The starting design is an antibody Fv set against a bacterial SnoaL-like domain-containing protein, with both its heavy chain (HC) and its light chain (LC) in contact.

Target sequence: MPSHSRDLVQHAWKEFASHDADRIAAVFTEDAEWLAPPGNATALALDCPSHLIGRQAIARFLAEDFPRLFVRDVTVTFHGFHADGDRVVVEETMTATLADGKHYANDYCLVFHLRDGLIHRVREYLDTARGHHMIFGSTA

Starting design: VH: QVQLVQSGAEVKKPGASVKVSCKAFGYIDIERMIHWVRQAPGQGLEWVGWIILLTGVTRYAQKFQGRVTMTRDTSISTAYMELSRLRSDDTAVYYCARRSNDPEYYGLHYWGQGTMVTVSS VL: DIQMTQSPSSVSASVGDRVTIACQASQSVGSFLNWYQQRPGKAPQLLIYKANNLLSGVPSRFSGSGSGTDFTLTINSLQPEDFATYYCQQYYALPLTFGGGTKLEIK

A model of the two together, with the target as the first chain:
């Protein structure tokens, strides 16, 4: 059997890019959680929680909040989808144009936990120092 | 319950600088920003900028870029706003403000009492 | 910068009246809009966040509506304590910007 978990996450990523809250919500369990690093620059800039609880919060973040900061030219380059059972690890680089016109680029590692054919948990890891530099700058 | 307490009123001459403090009492999430908002007499509200207490990262409205500096001392839960090269149109009440600790509640829930800064020759 | 335009700039009303205050953004702000009340000599107080969510403890006679560029604050059955100045504020993009305010006065 093909890796069902890997295919589910690949499909889900297409839904993430849709900016359609209903399509995004449909790939998550009702009680799904998304755990990003506490104090990460994206959450701070958007005044959003770094820990999203429930599929509606996740969908609203991806459909409504994310485009407030990453306003155009959003490109994700995948380096791997590594599945083992109900776990999928995704390695990717995201580039975008920020709301202030600056270029953003960062590297991400996301661990997806699946339950009943849906995403139950996402643990997001990234270069938080680069994220702060890119979004807030290195100058006072 | 969170309370923001600001330093007292200031009278300054044009060209001087002023530094206003904002001390937080109660539990606050230091990963979130303290905002500064001013209000000239009889006028509306104007956002000056914010600072994140934990990191010291700042953002300023373009109008104040180059004249405003925000700093903090996390050991005493205090944010500061310094405005330099003052002019008469900087006369205003300066407020610090922040969101609720509850992640669902957006907007500026807690406000300091305000600090009147008067710039006159 | 996103400009926020409030109308009217002032309104005279009586206790028990219904008042509607409009706020218009120069570009879409989605639902990322807050409403504040400011009584004379006091700091602003948050009333409504994200266009239509009443902050805990705010009386139900207050309501917010709208999305995109056009927003409305409605006060049903005015009470004496409601005579104040009201501000909308977008938080879609930096800089955060406020409307010019609407002063609600007793007739």

Binder residues carry the prefix HC or LC and are numbered sequentially along each chain; unprefixed residues belong to the target. HC R32 and HC R99 form salt bridges with D47 in a target loop, and HC P103 rests on nearby P49. CDR-H2 covers the hydrophobic helical residues L44 and F136. The light chain faces a charged helical stretch, where LC K50 pairs with E64 and LC Y92 lies against R68.

Nothing is measured in a laboratory: the structures are predicted, and each outcome is a computed judgement of the interface.

## Variant 1: LC F32->G

The change LC F32->G, in CDR-L1, comes out far behind the starting design in the prediction. The phenylalanine ring lies across E64, D65 and R68, whereas the glycine variant cannot be placed reliably on the target. Losing this broad surface probably deprives the light chain of an important support.

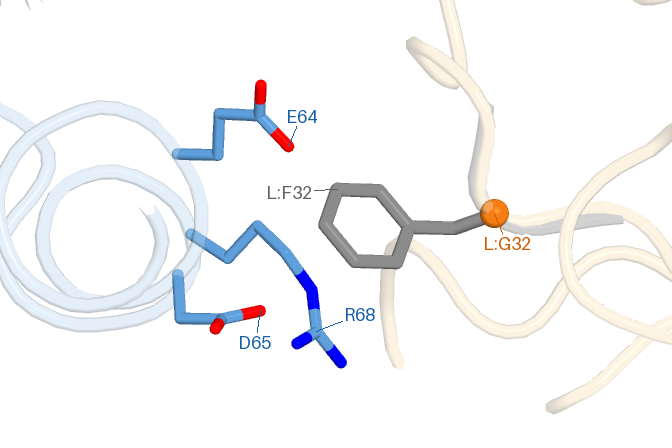
LC F32->G is laid onto the earlier pose beside E64, D65 and R68, with the old side chain gray, the new residue orange and the target residues blue. These views use one predicted model apiece and draw its polar contacts as dashes; the description keeps to bonds found in a majority of the models.

## Variant 2: LC Y91->E

With LC Y91->E in CDR-L3, predicted binding is much stronger, and this variant becomes the running best. Both residues hydrogen-bond to R68 through their backbone, so the direct contact does not explain the gain. A negative charge may simply suit the neighbourhood of that arginine.

The heavy chain also resettles. HC E31, HC R32 and HC M33 gain packing against L44, C48 and A45 respectively. HC R59 loses its hydrogen bond to the I135 backbone, and HC R99 its salt bridge and packing with D47.

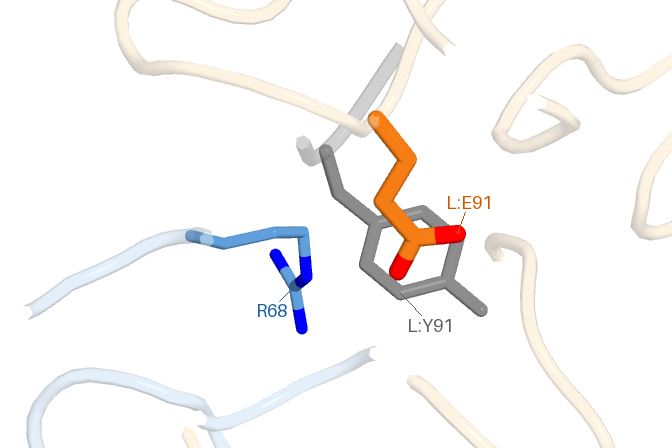
LC Y91->E is shown with target R68.

## Variant 3: LC G30->R

Adding LC G30->R in CDR-L1 puts the design ahead in the prediction, and the change is carried forward. Glycine has no consistent contact with the target, but arginine reaches the backbone of A63 with a hydrogen bond. HC R59 also regains its bond to I135. The benefit could come from these bonds or from positive charge near the acidic E64 and D65.

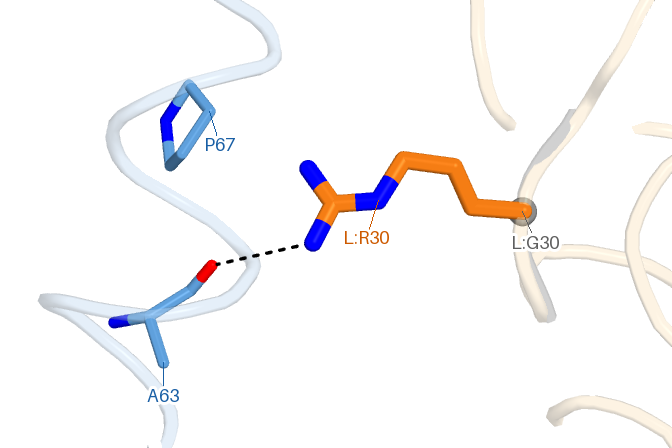
LC G30->R appears beside target A63 and P67.

## Variant 4: HC E31->Y

In CDR-H1, HC E31->Y leaves predicted binding about the same and is not kept. Glutamate rests against L44, and tyrosine extends that contact to the loop residues P38 and G39. Covering more of this surface apparently adds little.

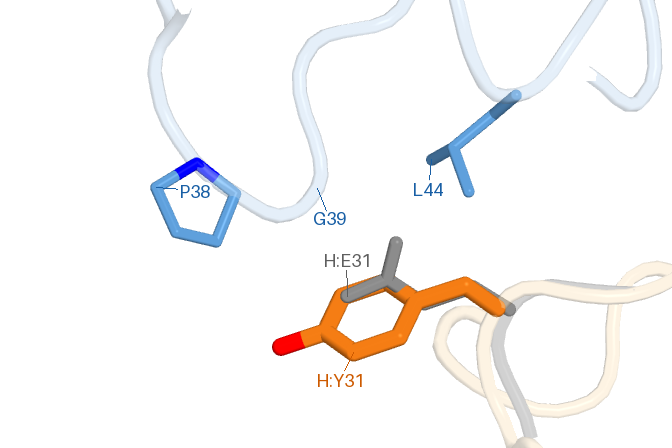
HC E31->Y is drawn with target P38, G39 and L44.

## Variant 5: LC R30->K

The prediction places LC R30->K level with the running best, which retains arginine. Lysine gives up the hydrogen bond to A63 and only grazes P67. That bond therefore seems dispensable, and the advantage over glycine more likely lies in the length or positive charge that both residues share.

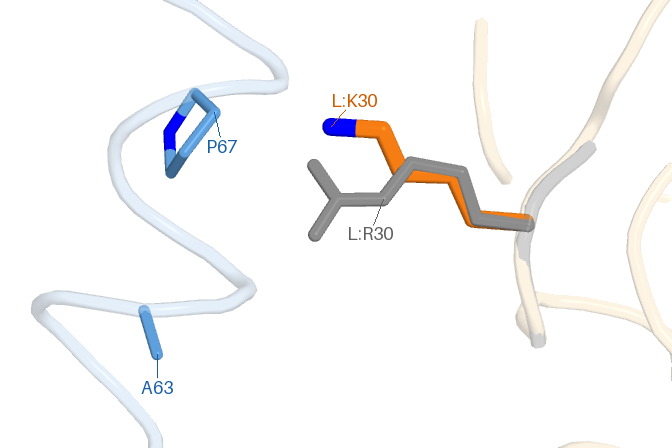
Target A63 and P67 are shown around LC R30->K.

## Variant 6: HC Y106->D and LC Y92->F

When HC Y106->D in CDR-H3 is combined with LC Y92->F in CDR-L3, predicted binding is much weaker. In the running best, HC Y106 lies against R60 and D65 and hydrogen-bonds to D65, while LC Y92 leans on R68. The variant yields no trustworthy arrangement of the complex. Replacing a ring with an acid beside D65 is chemically harsher than removing a hydroxyl, but the effects of the two changes cannot be separated.

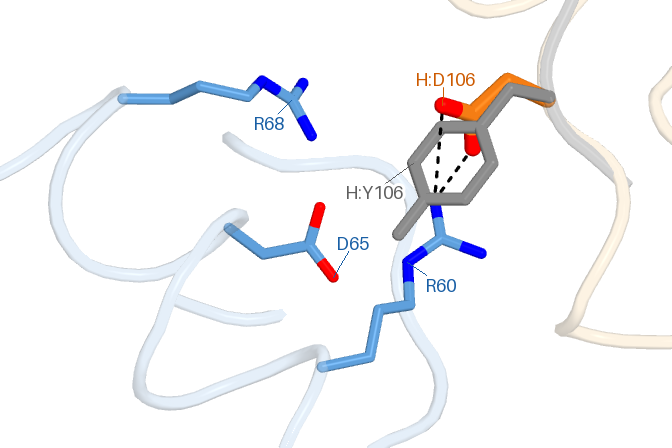
HC Y106->D is shown with target R60, D65 and R68.

## Variant 7: LC F32->I

LC F32->I falls behind the running best in the prediction. Phenylalanine here touches E64 and R68, while isoleucine keeps only R68. Further away, HC R32 and HC R99 lose their hydrogen bonds to the backbones of C48 and D47 respectively, and HC Y106 leaves R60. Together with the glycine result, this suggests that a flat ring helps seat the whole Fv in a way that hydrophobicity alone does not.

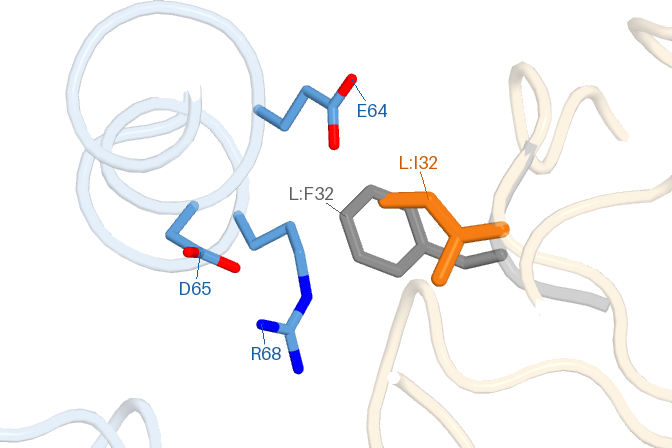
LC F32->I appears with target E64, D65 and R68.

## Variant 8: HC R99->L

Predicted binding is weaker with HC R99->L in CDR-H3. Arginine donates a hydrogen bond to the D47 backbone, although it sits close to the similarly charged R68. Leucine removes that repulsion and still touches D47, but its side chain cannot make the bond. The polar contact appears to be worth more than the repulsion costs.

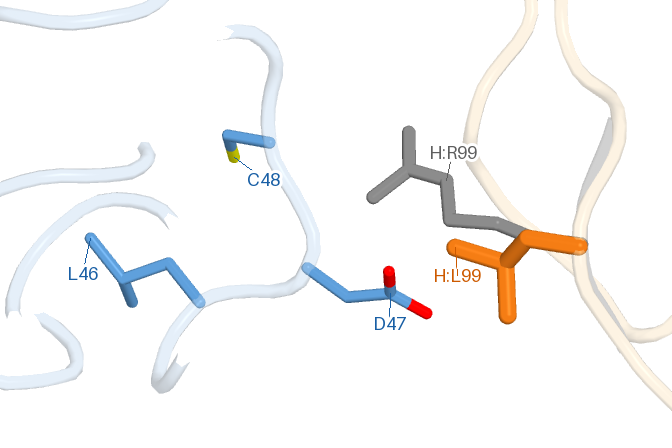
HC R99->L is drawn beside target L46, D47 and C48.

## Variant 9: HC E31->R

Reversing a charge through HC E31->R makes no appreciable difference to the prediction, so glutamate stays. Arginine lies against L44 just as glutamate does. Since acidic, aromatic and basic residues fare alike, this position seems to offer packing that depends little on the end of the side chain.

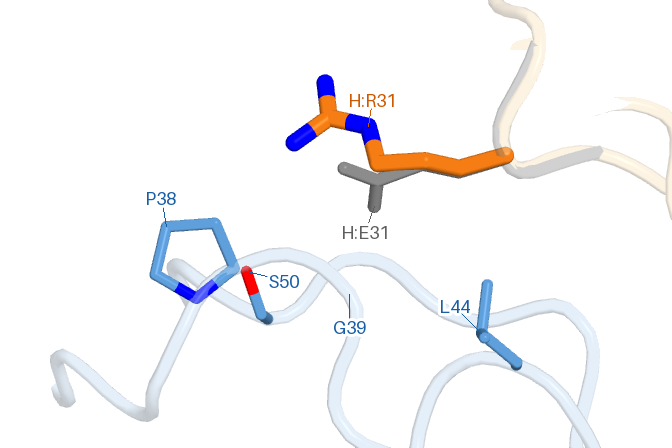
HC E31->R is shown among target P38, G39, L44 and S50.

## Variant 10: HC M33->N

The CDR-H1 change HC M33->N comes out behind in the prediction. Both residues press against D47 and hydrogen-bond to it through their own backbone, but only methionine also contacts A45. Asparagine is probably too short to span that distance.

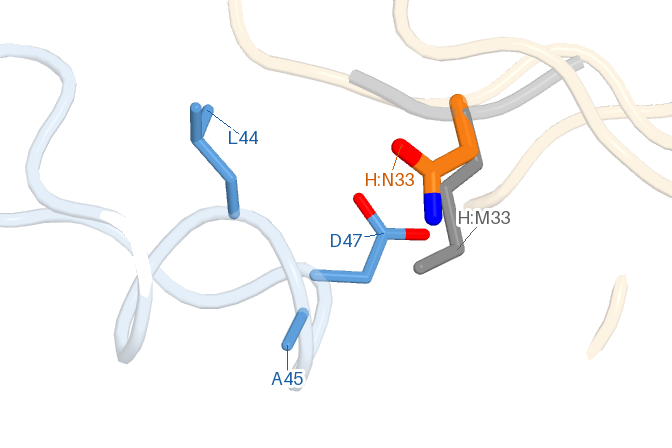
Target L44, A45 and D47 accompany HC M33->N.

## Variant 11: HC H35->F

With HC H35->F, also in CDR-H1, predicted binding is much weaker. Either residue makes only glancing contact with D47, so direct contact explains little. Elsewhere, HC R32 loses its bond to the C48 backbone and HC I52 parts from F136, although HC E31 gains a bond to the G39 backbone. Histidine may support the binding loops from beneath, in a space that a larger, nonpolar ring disturbs.

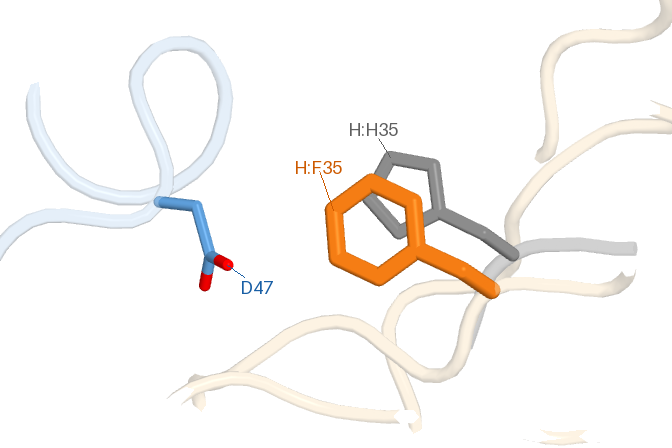
HC H35->F is shown with target D47.

## Variant 12: HC R32->Y

HC R32->Y drops the design far behind the running best in the prediction. This CDR-H1 arginine forms a salt bridge with D47 and hydrogen-bonds to the backbones of D47 and C48. Tyrosine merely rests on D47. The loop presents both a carboxylate and backbone acceptors, a combination that likely favors arginine's charged, hydrogen-donating head.

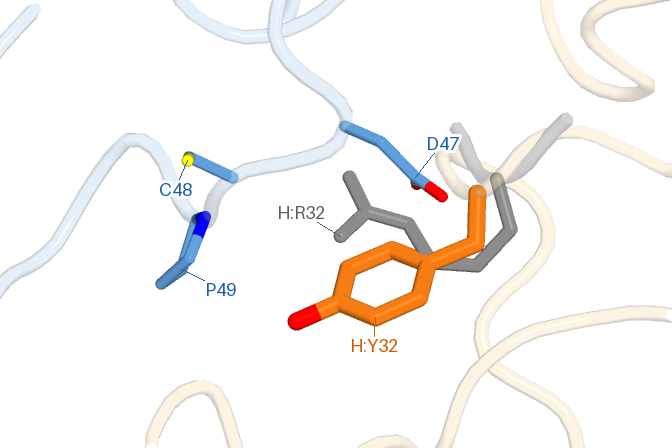
HC R32->Y appears beside target D47, C48 and P49.

## Variant 13: HC I52->L and HC R99->T

Pairing HC I52->L in CDR-H2 with HC R99->T makes predicted binding much weaker. Leucine keeps the contact with L44 but loses F136, which HC W50 now touches. Threonine scarcely reaches D47 and lacks arginine's bond to its backbone. The bond from HC R32 to C48 and that from the HC M33 backbone to D47 also disappear. A loosened hold on this loop would agree with variant 8, though neither change can be blamed alone.

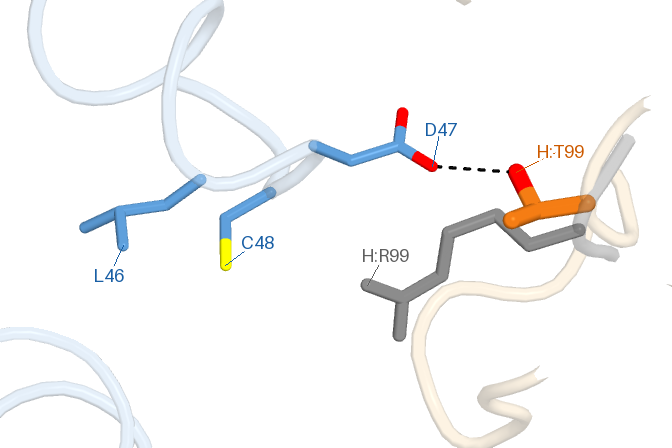
HC R99->T is drawn with target L46, D47 and C48.

## Variant 14: HC M33->Q and HC T55->N

Together, HC M33->Q and the CDR-H2 change HC T55->N come out ahead in the prediction, and both enter the running best. Glutamine preserves methionine's contacts with D47 and, in place of packing against A45, hydrogen-bonds to the backbones of L44 and A45. HC N55, like the threonine before it, only brushes L44 and H132, and now F136 as well, while HC I52 loses its contact with F136.

Glutamine combines roughly the reach of methionine with an amide, which may explain why it bonds where the shorter asparagine does not. It is a plausible source of the gain, but no variant isolates it.

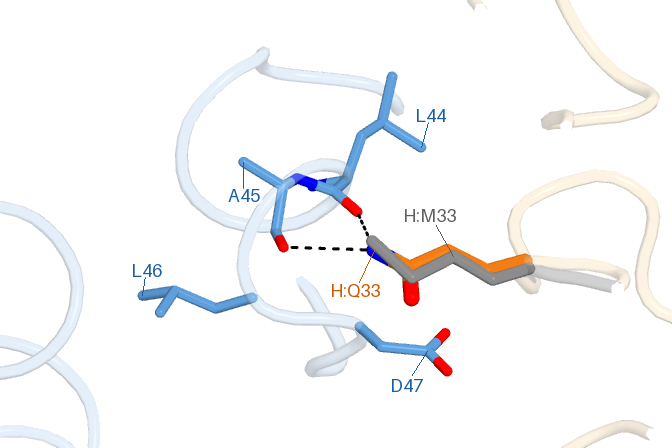
HC M33->Q is shown alongside target L44, A45, L46 and D47.

## Variant 15: HC E104->D and LC A93->S

Predicted binding is essentially unchanged by HC E104->D in CDR-H3 with LC A93->S in CDR-L3, and neither is retained. Aspartate forms a salt bridge with R60, against which glutamate only packs, while LC position 93 makes no lasting target contact with either residue. The new bridge brings no evident benefit, perhaps because it replaces packing and leaves the charge the same.

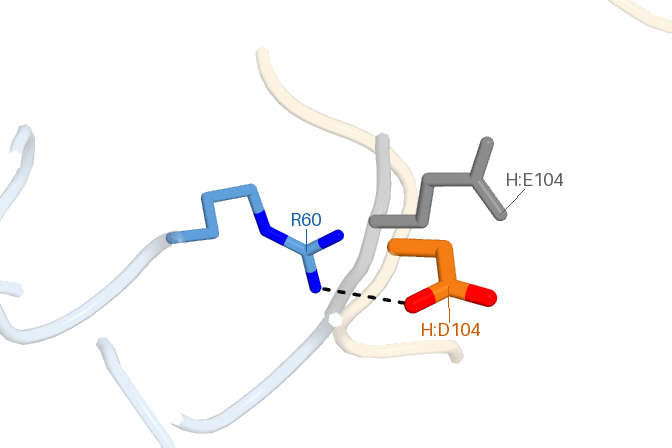
HC E104->D appears with target R60.

## Variant 16: LC V29->I

LC V29->I, in CDR-L1, comes out even with the running best in the prediction and is not adopted. Neither side chain engages the target consistently, and the extra carbon seems to be accommodated without consequence.

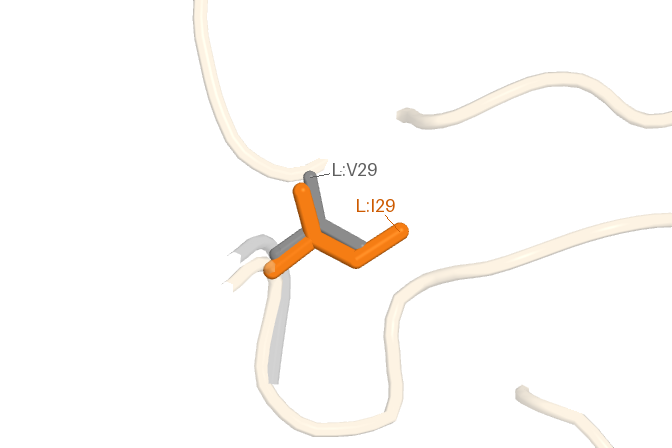
LC V29->I is shown with no target residue near enough to draw.

## The resulting design

The best design overall is variant 14, which carries LC Y91->E, LC G30->R, HC M33->Q and HC T55->N. Its interface is modelled with confidence, and its predicted binding is much stronger than that of the starting design.

Final design: VH: QVQLVQSGAEVKKPGASVKVSCKAFGYIDIERQIHWVRQAPGQGLEWVGWIILLNGVTRYAQKFQGRVTMTRDTSISTAYMELSRLRSDDTAVYYCARRSNDPEYYGLHYWGQGTMVTVSS VL: DIQMTQSPSSVSASVGDRVTIACQASQSVRSFLNWYQQRPGKAPQLLIYKANNLLSGVPSRFSGSGSGTDFTLTINSLQPEDFATYYCQQEYALPLTFGGGTKLEIK

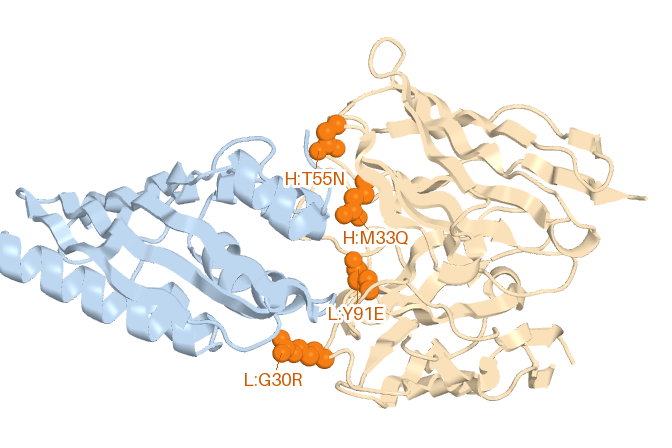
The whole final complex is shown with the target pale blue, the binder pale orange and the side chains that differ from the start as orange spheres.

The predictions favor a binder that holds the target's L44 to C48 segment through polar contacts, many of them to backbone. This means arginine at HC 32 and HC 99, and a long side chain at HC 33, where glutamine does best in company with HC N55. Alongside, HC I52 and HC L54 cover L44, and HC V57 and HC R59 cover F136.

On the charged stretch from R60 to R68, the predictions favor phenylalanine at LC 32, glutamate at LC 91 and a long basic residue at LC 30. The tyrosines at HC 106 and LC 92, tested only as a pair, are best kept. HC 31 tolerates varied side chains, and conservative changes at HC 104, LC 93 and LC 29 make little difference. The changes to avoid, as far as the predictions show, are removing the ring at LC 32, shortening HC 33, putting phenylalanine in place of HC H35, and exchanging either arginine that holds D47 for an uncharged residue.